The target was a bacterial coiled coil domain-containing protein.

Target sequence: MTNREAYKQKLEAELEIVEAKIAQLRAAAKSKSADAHVEYNRRLEQLEEKLDAAKARLSEIGDATEETWEGMKAGAESAWASISESVKEAFADSPEAPKH

Starting antibody Fv, numbered sequentially along each chain: VH: EVQLVESGGGLVQPGGSLRLSCAASEFTSSYYGMSWVRQAPGKGLEWVSVIGFVGKTYYADSVKGRFTISRDSSKNTLYLQMNSLRAEDTAVYYCAREKSFPYLAYWGQGTLVTVSS VL: DIQMTQPPSPLFASVGDRVTITCRASQSILYYLAWYQQKPGKAPKLLIYKASKLQSGVPSRFSGSGSETEFTLTISSLQPDDFATYYCQQVDEYPWTFGQGTKVEIK

Structure prediction before any mutation:
Amino acid sequence: MTNREAYKQKLEAELEIVEAKIAQLRAAAKSKSADAHVEYNRRLEQLEEKLDAAKARLSEIGDATEETWEGMKAGAESAWASISESVKEAFADSPEAPKH
Amino acid sequence: EVQLVESGGGLVQPGGSLRLSCAASEFTSSYYGMSWVRQAPGKGLEWVSVIGFVGKTYYADSVKGRFTISRDSSKNTLYLQMNSLRAEDTAVYYCAREKSFPYLAYWGQGTLVTVSS
Amino acid sequence: DIQMTQPPSPLFASVGDRVTITCRASQSILYYLAWYQQKPGKAPKLLIYKASKLQSGVPSRFSGSGSETEFTLTISSLQPDDFATYYCQQVDEYPWTFGQGTKVEIK
């Protein structure tokens, strides 16, 4: 297993966790009144856009060579940080919600 | 530019098996959700199966337990193993790739499976 | 399973008409709906995703609207290339399901 492959596997595992959180949010959205759906749909769409961007960054690393892939890490890490923030925001249902 | 080419269709008897292949090019298939969608002659579209970004699989109830979706990243190829085939499985089978999960933006031309005595 | 219901085929129309095709889900699917176009002997083509977002390369005369249980595909001015069958698909819950299709035919 190359260093590129190991890095991709790490991020793939984390994206699976994010997909599970999206499923949680969709289920939570459906338990609410139709008026609440607008705000939940906005949160879902934002999170899904960030997930798509992160997947695109991983696909670029997967298509890269062992000589070029490390230049793509900063973009992938930025996309992952953006997802992490969006997850926190999407699940912020009270003033006391966890920050992380 | 993204290309998907299905193969492995043909005539098979009820109870038989076939394995469909979908050769992918211009992208690495293990980084995208990919689906099989079928269409019986003169009928509408029916989603059959998906393998997700990290390898989770899901199936339509009509094929669950009989069909298995898989991929081989070393060959950049998606498979559909179809066992215990029935006449109602007769259809054109399309391989499709997500643009972004789960929306299917890229499709092959299809391969015909005919299940008949 | 979520059932997706479209108007019966065919829907007759003339070039230049404003065409609307509805799709109704048996339960809320939020915005998890796609529209596809299919011509005889060809694979489906994605037109609209997330209920209202236009896929790259699709003409701007196509638009999608709606949420929850009622969705609409609109062709603002029908062109000769638009005579085809249109499918909605929900992608909210497994199994993902398509509507039965609505064929737009020349009047």

All structures and outcomes described here came from computational prediction of the interface, not from measurement.

## Design 1

The edits were heavy-chain V to R at position 54, light-chain L to H at position 30 and light-chain K to Y at position 53. V54 had packed against target E12, L30 had covered target A29, K30 and H37, and K53 had formed a salt bridge with target E45. The modelled interface deteriorated sharply against the starting baseline. The binder shifted, with R54 against target E16, H30 against target K30 and H37, and Y53 grazing target N41 and R42. Losing the salt bridge may have contributed, but no edit was isolated.

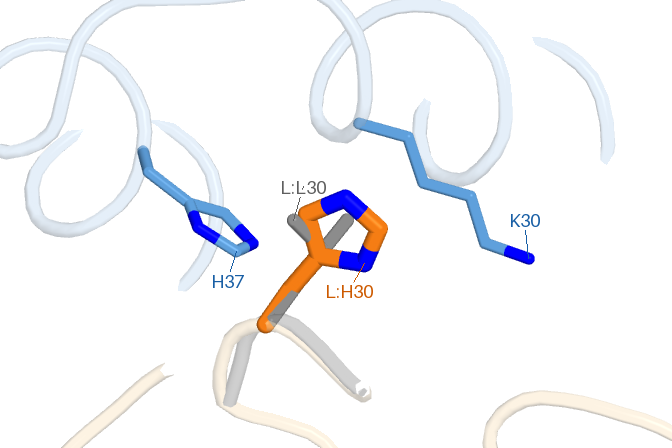
Light-chain L to H at position 30 near target K30 and H37, with the old binder overlaid on the new pose (old side chain gray, new orange, target blue). The close-ups each come from a single predicted structure, whose polar contacts are dashed; some don't hold up in repeat predictions, and the text doesn't count them.

## Design 2

Heavy-chain E to V at position 98 accompanied light-chain K to Y at position 50. E98 had made no consistent target contact, and K50 had only brushed target E45, E48 and E49. The pair was predicted to be very harmful, and the binder could not be placed reliably. K50 may have complemented that acidic patch, or E98 may have supported its own loop.

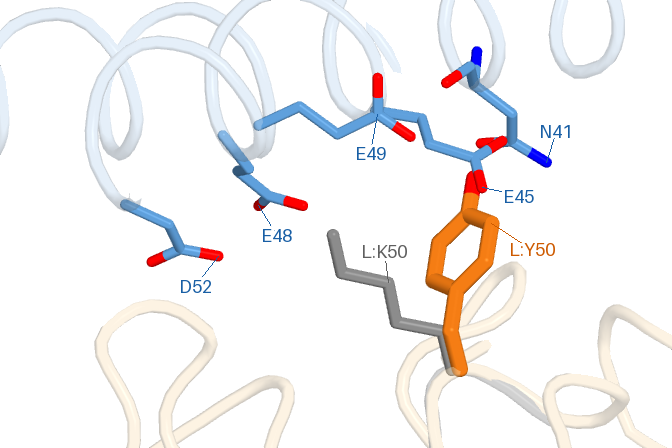
Light-chain K to Y at position 50, overlaid on the baseline pose near target E45, E48 and E49.

## Design 3

The only edit was light-chain V to T at position 91, where valine had grazed target R26. Predicted binding was essentially unchanged, and the edit was not kept. T91 made no lasting contact, while light-chain L30 traded target H37 for R26. This marginal site apparently tolerated a polar side chain of similar size.

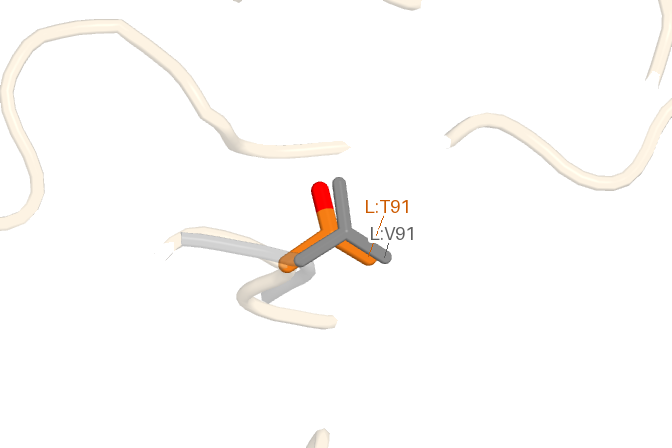
Light-chain V to T at position 91, with no target residue close enough to draw.

## Design 4

The light-chain edits were S to E at position 28, L to Y at position 30 and Y to S at position 31. S28 had brushed target K30 and H37, and L30 had packed against both and target A29. Y31 had lain across target N41, L44 and E45, hydrogen bonding to the target's E45 backbone and E48. These edits were predicted to weaken binding greatly, and no dependable pose emerged. Serine could hardly have replaced the ring's surface and reach, although the other edits may also have hurt.

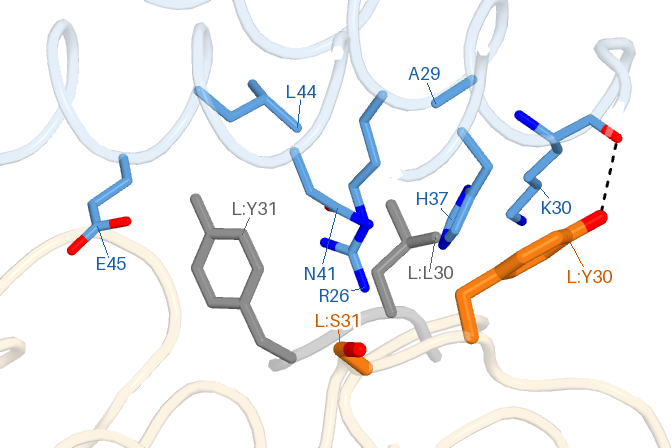
Light-chain L to Y at position 30 and Y to S at position 31, near target K30, H37, N41, L44 and E45.

## Design 5

Heavy-chain F to Q at position 53 replaced a ring that had packed against target E12, L15, K55 and L58. The modelled interface deteriorated. Q53 still rested on target K55 and hydrogen bonded to its backbone and to target S59, but lost the leucines. In this background, polar bonds apparently did not repay the lost hydrophobic packing.

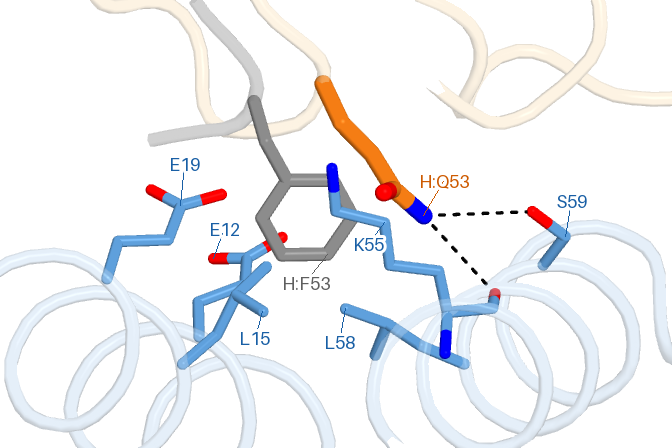
Heavy-chain F to Q at position 53, near target E12, L15, K55, L58 and S59.

## Design 6

Light-chain E to R at position 93 changed a residue that had formed a salt bridge with target K30. This edit alone was predicted to be highly harmful, leaving no reliable pose. The likely reason was that reversing the charge turned attraction to the lysine into repulsion.

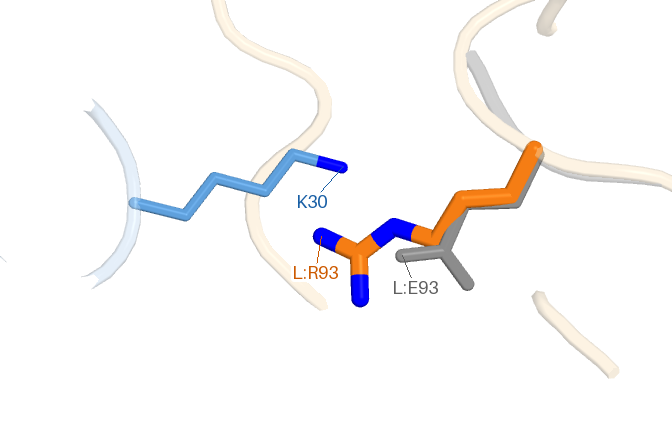
Light-chain E to R at position 93, overlaid on the baseline pose beside target K30.

## Design 7

Heavy-chain Y to W at position 32 and F to I at position 53 joined light-chain D to R at position 92. Y32 had grazed target S59, and F53 had covered target E12, L15, K55 and L58. D92 had formed salt bridges with target R26 and K30, its backbone also hydrogen bonding to R26. The modelled interface deteriorated severely, and the binder's placement became uncertain. An arginine facing basic residues was a plausible cause, echoing design 6, but could not be separated from the heavy-chain edits.

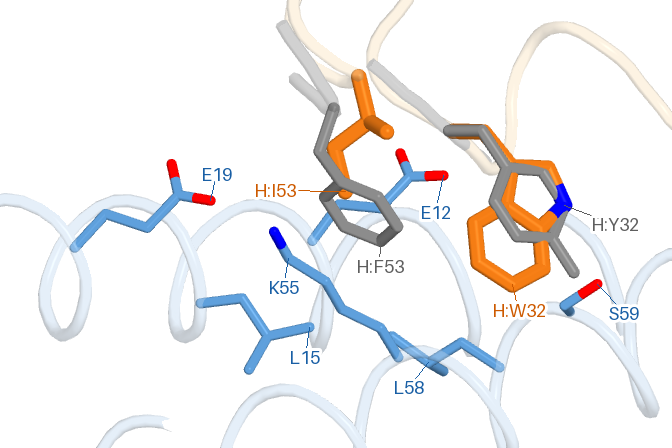
Heavy-chain F to I at position 53 and Y to W at position 32, overlaid on the baseline pose near target L15, K55, L58 and S59.

## Design 8

Heavy-chain Y to P at position 32 replaced the tyrosine that had lightly touched target S59. The edit was predicted to be helpful, and this design became the baseline. P32 had no consistent target contact, so the contacts did not explain the gain. An effect on loop shape was one possibility.

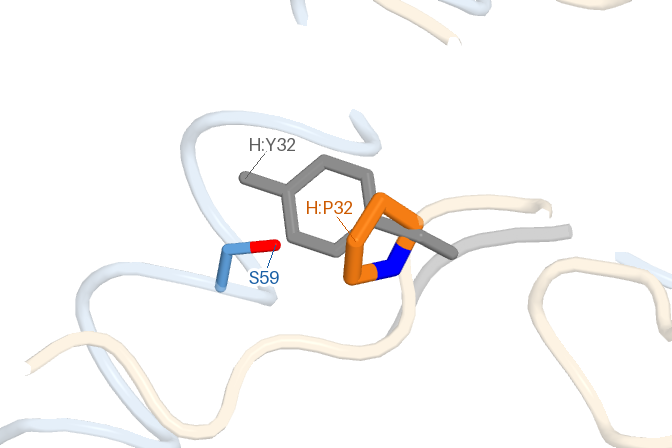
Heavy-chain Y to P at position 32, near target S59.

## Design 9

Heavy-chain F to Y at position 53 added a hydroxyl to a ring that, in this baseline, had packed against target L15, K55 and L58. Binding was predicted to weaken. Y53 retained target L15 and K55 but lost L58, suggesting that the more polar ring fitted this nonpolar patch less well in this background.

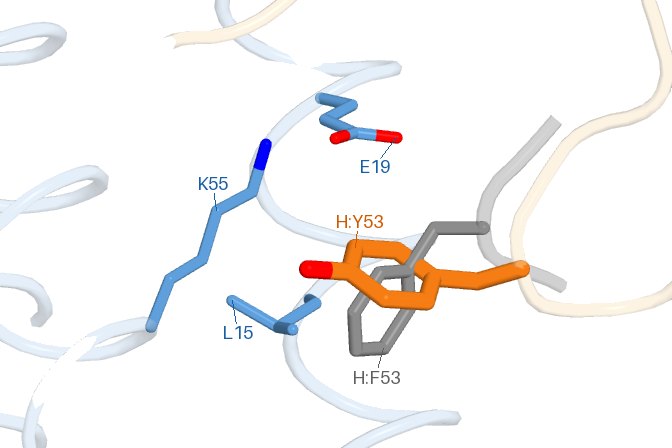
Heavy-chain F to Y at position 53 near target L15, E19 and K55, with the old binder overlaid on the new pose.

## Design 10

Heavy-chain S to H at position 100 and F to R at position 101 came with light-chain S to Y at position 28. S100 had hydrogen bonded to target D52, F101 had skimmed target D52 and K55, and S28 had grazed target K30. The combination was predicted to be harmful. H100 lost the hydrogen bond, R101 brought positive charge near target K55, and Y28 rested against target K30. The lost bond and the repulsion probably outweighed the added packing.

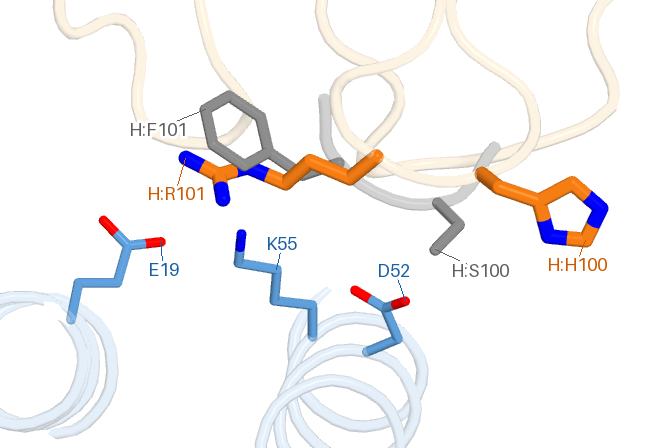
Heavy-chain S to H at position 100 and F to R at position 101, near target E19, D52 and K55.

## Design 11

Heavy-chain V to F at position 54 and F to T at position 101 were combined with light-chain D to S at position 92. V54 had packed against target E12 and E16, F101 had skimmed target D52 and K55, and D92 had paired with target R26 and K30. The modelled interface improved, and all three edits entered the baseline.

F54 spread across target E12, L15, E16, E19 and K55, taking over L15 from heavy-chain F53. T101 hydrogen bonded to target D52 and K55. S92 replaced the salt bridges with a hydrogen bond to target K30, while light-chain Y32 gained one to target R26. Broader packing and a small polar partner for the charged residues plausibly helped, though no single edit could be credited.

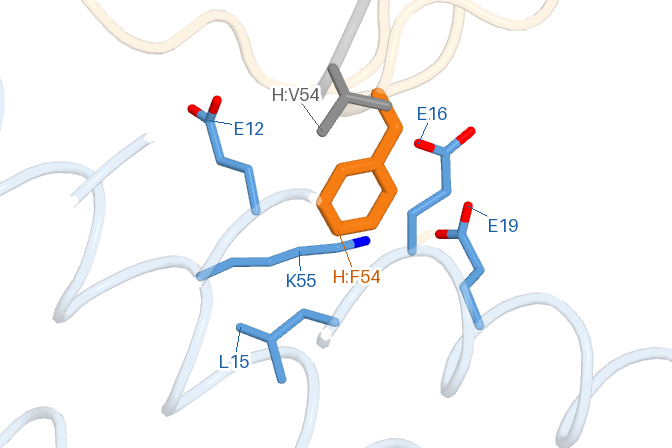
Heavy-chain V to F at position 54, near target E12, L15, E16, E19 and K55.

## Design 12

The heavy-chain edits P to Q at position 32 and P to Y at position 102 replaced prolines without consistent target contacts. They were predicted to be harmless but no help, so the baseline stood. Q32 hydrogen bonded to target D52 and K55, and Y102 to target R26. Heavy-chain Y31 gained target E12, heavy-chain S29 moved its bonding from target G62 and D63 to S59, and heavy-chain S30 lost its packing there. Gains and losses may have cancelled.

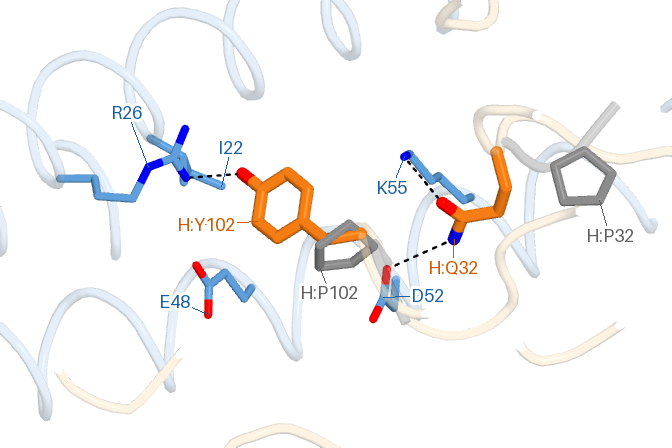
Heavy-chain P to Q at position 32 and P to Y at position 102, near target R26, D52 and K55.

## Design 13

Heavy-chain S to G at position 30 was paired with light-chain L to S at position 30. The serine had hydrogen bonded to target K8 and rested on target S59, and the leucine had packed against target K30 and H37. Predicted binding weakened greatly, with no trustworthy pose. Both edits trimmed contacting side chains, and glycine may also have loosened its loop, but their shares were unresolved.

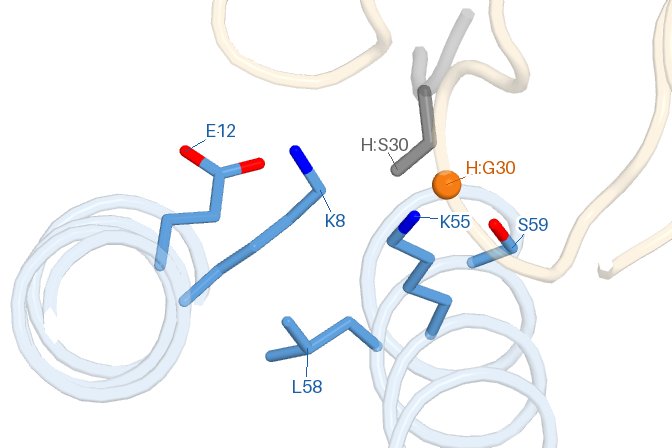
Heavy-chain S to G at position 30, overlaid on the baseline pose near target K8 and S59.

## Design 14

Heavy-chain F to Y at position 53 recurred, now beside heavy-chain F54. Here F53 had packed against target K55 and L58. The modelled interface stayed about level, and the edit was not retained. Y53 lay against target E12 and K55. The contrast with design 9 suggested that position 53 mattered less once its neighbor covered target L15.

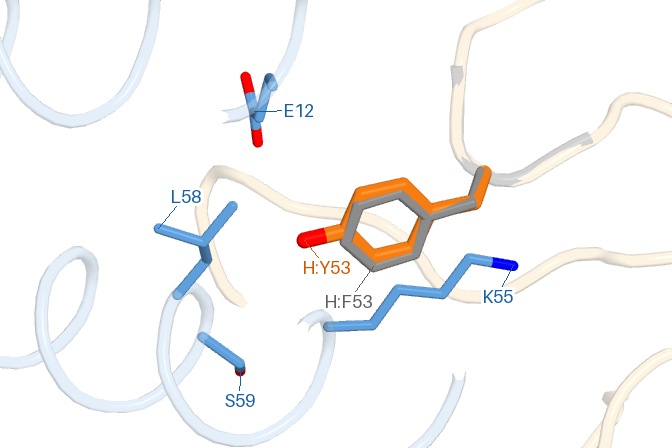
Heavy-chain F to Y at position 53, near target E12, K55, L58 and S59.

## Design 15

Heavy-chain P to Q at position 32 and F to Y at position 53 were made together. P32 had lacked a regular contact, while F53 had rested on target K55 and L58. The pair was predicted to strengthen binding and was carried forward.

Q32 only grazed target K55, and Y53 only brushed target E12. Heavy-chain Y31 gained packing and a hydrogen bond with target E12, and heavy-chain S29 and S30 changed contacts as in design 12. Because those shifts had brought no gain there, the contacts did not fully explain this one. Comparison with design 14 suggested that Q32 helped when Y53 was present.

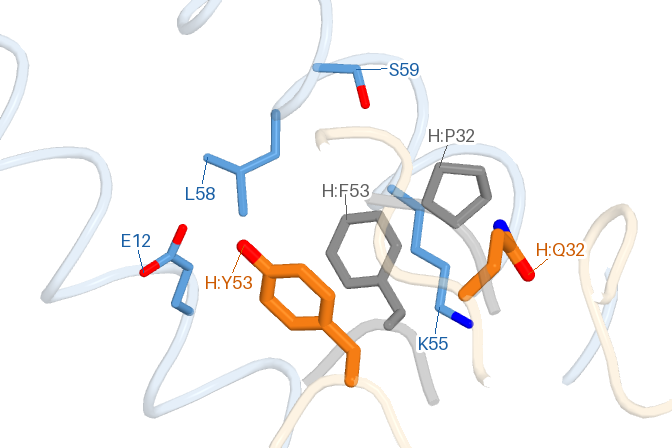
Heavy-chain F to Y at position 53 and P to Q at position 32, near target E12, K55, L58 and S59.

## Design 16

Light-chain Y to E at position 32 replaced a tyrosine that had hydrogen bonded to target R26 and E48 and packed against both and target L44. The modelled interface deteriorated. E32 formed a salt bridge with target R26, but lost target L44 and sat near the like charge of target E48. Repulsion and lost packing probably outweighed that bridge and another gained between light-chain K53 and target E45.

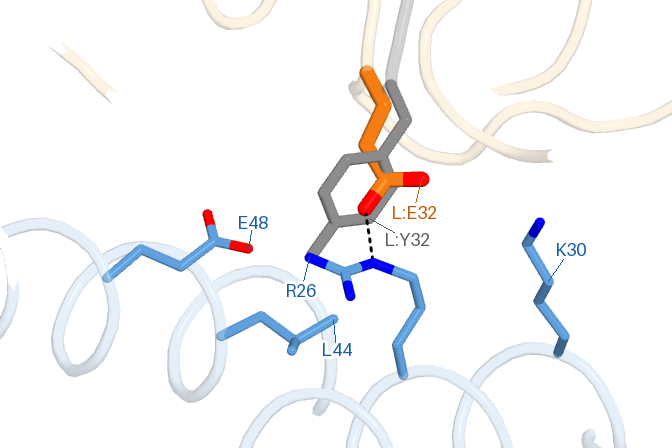
Light-chain Y to E at position 32, near target R26, K30, L44 and E48.

## Design 17

Heavy-chain S to N at position 30 changed a residue that by then had only skimmed target K55 and S59. The edit was predicted to be harmless, without benefit, and was not kept. N30 made the same faint contacts, suggesting that either small polar side chain sufficed.

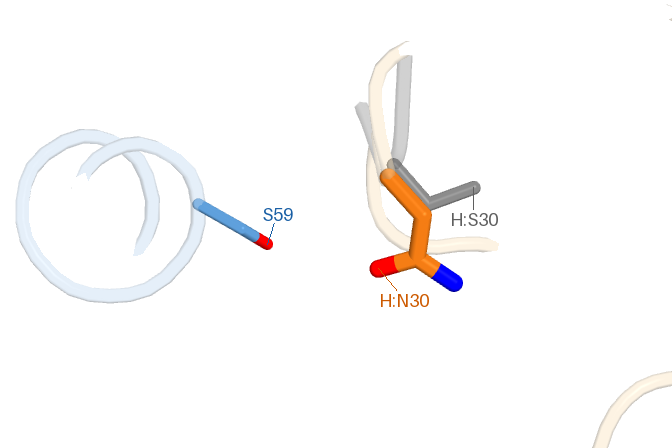
Heavy-chain S to N at position 30, near target S59.

## What the predictions favored

Design 15 was the best overall, with a confidently modelled interface much improved over the start. It carried heavy-chain Y to Q at position 32, F to Y at position 53, V to F at position 54 and F to T at position 101, plus light-chain D to S at position 92.

Its sequence: VH: EVQLVESGGGLVQPGGSLRLSCAASEFTSSYQGMSWVRQAPGKGLEWVSVIGYFGKTYYADSVKGRFTISRDSSKNTLYLQMNSLRAEDTAVYYCAREKSTPYLAYWGQGTLVTVSS VL: DIQMTQPPSPLFASVGDRVTITCRASQSILYYLAWYQQKPGKAPKLLIYKASKLQSGVPSRFSGSGSETEFTLTISSLQPDDFATYYCQQVSEYPWTFGQGTKVEIK

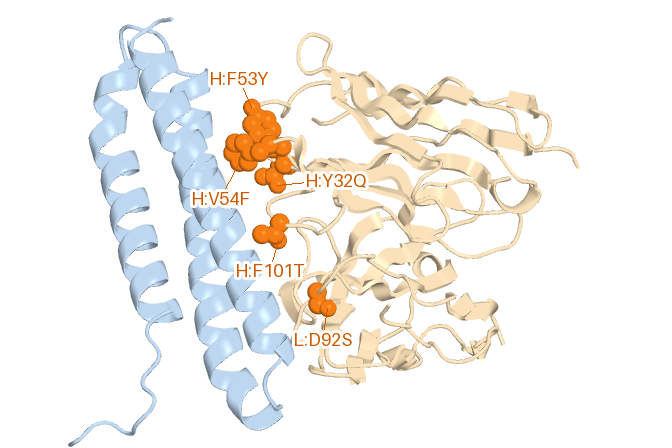
The whole final complex, with the target pale blue, the binder pale orange and side chains that differ from the start as orange spheres.

On the heavy-chain side, the predictions favored aromatic rings over the target's leucines and their charged neighbors. Y31 covered target E12, L15, K55, L58 and S59, and F54 covered target E12, L15, E16 and E19. The small polar S100 hydrogen bonded to target D52, and the S29 backbone to target S59. Q32 and Y53 were favored together despite little direct contact, and the preference at position 53 depended on the surrounding edits.

On the light-chain side, the favored design kept Y31 and Y32, whose rings packed around target L44 while hydrogen bonding to target E48 and, for Y32, target R26. Nonpolar L30 lay against target K30 and H37, and framework E68 also engaged that histidine. Charges were complementary, with K50 facing target E48 and E93 facing target K30, supported by polar S92.

The predictions disfavored positive charge at light-chain position 93 and an acid at light-chain position 32, as well as a more polar heavy-chain position 53 while valine was its neighbor. Combined edits also argued, less specifically, against arginine at light-chain position 92 or heavy-chain positions 54 and 101, against shrinking light-chain L30 or Y31, and against removing the light-chain lysines near target E45 and E48. New hydrogen bonds or salt bridges were not enough to improve the modelled interface where they cost well-placed aromatic packing.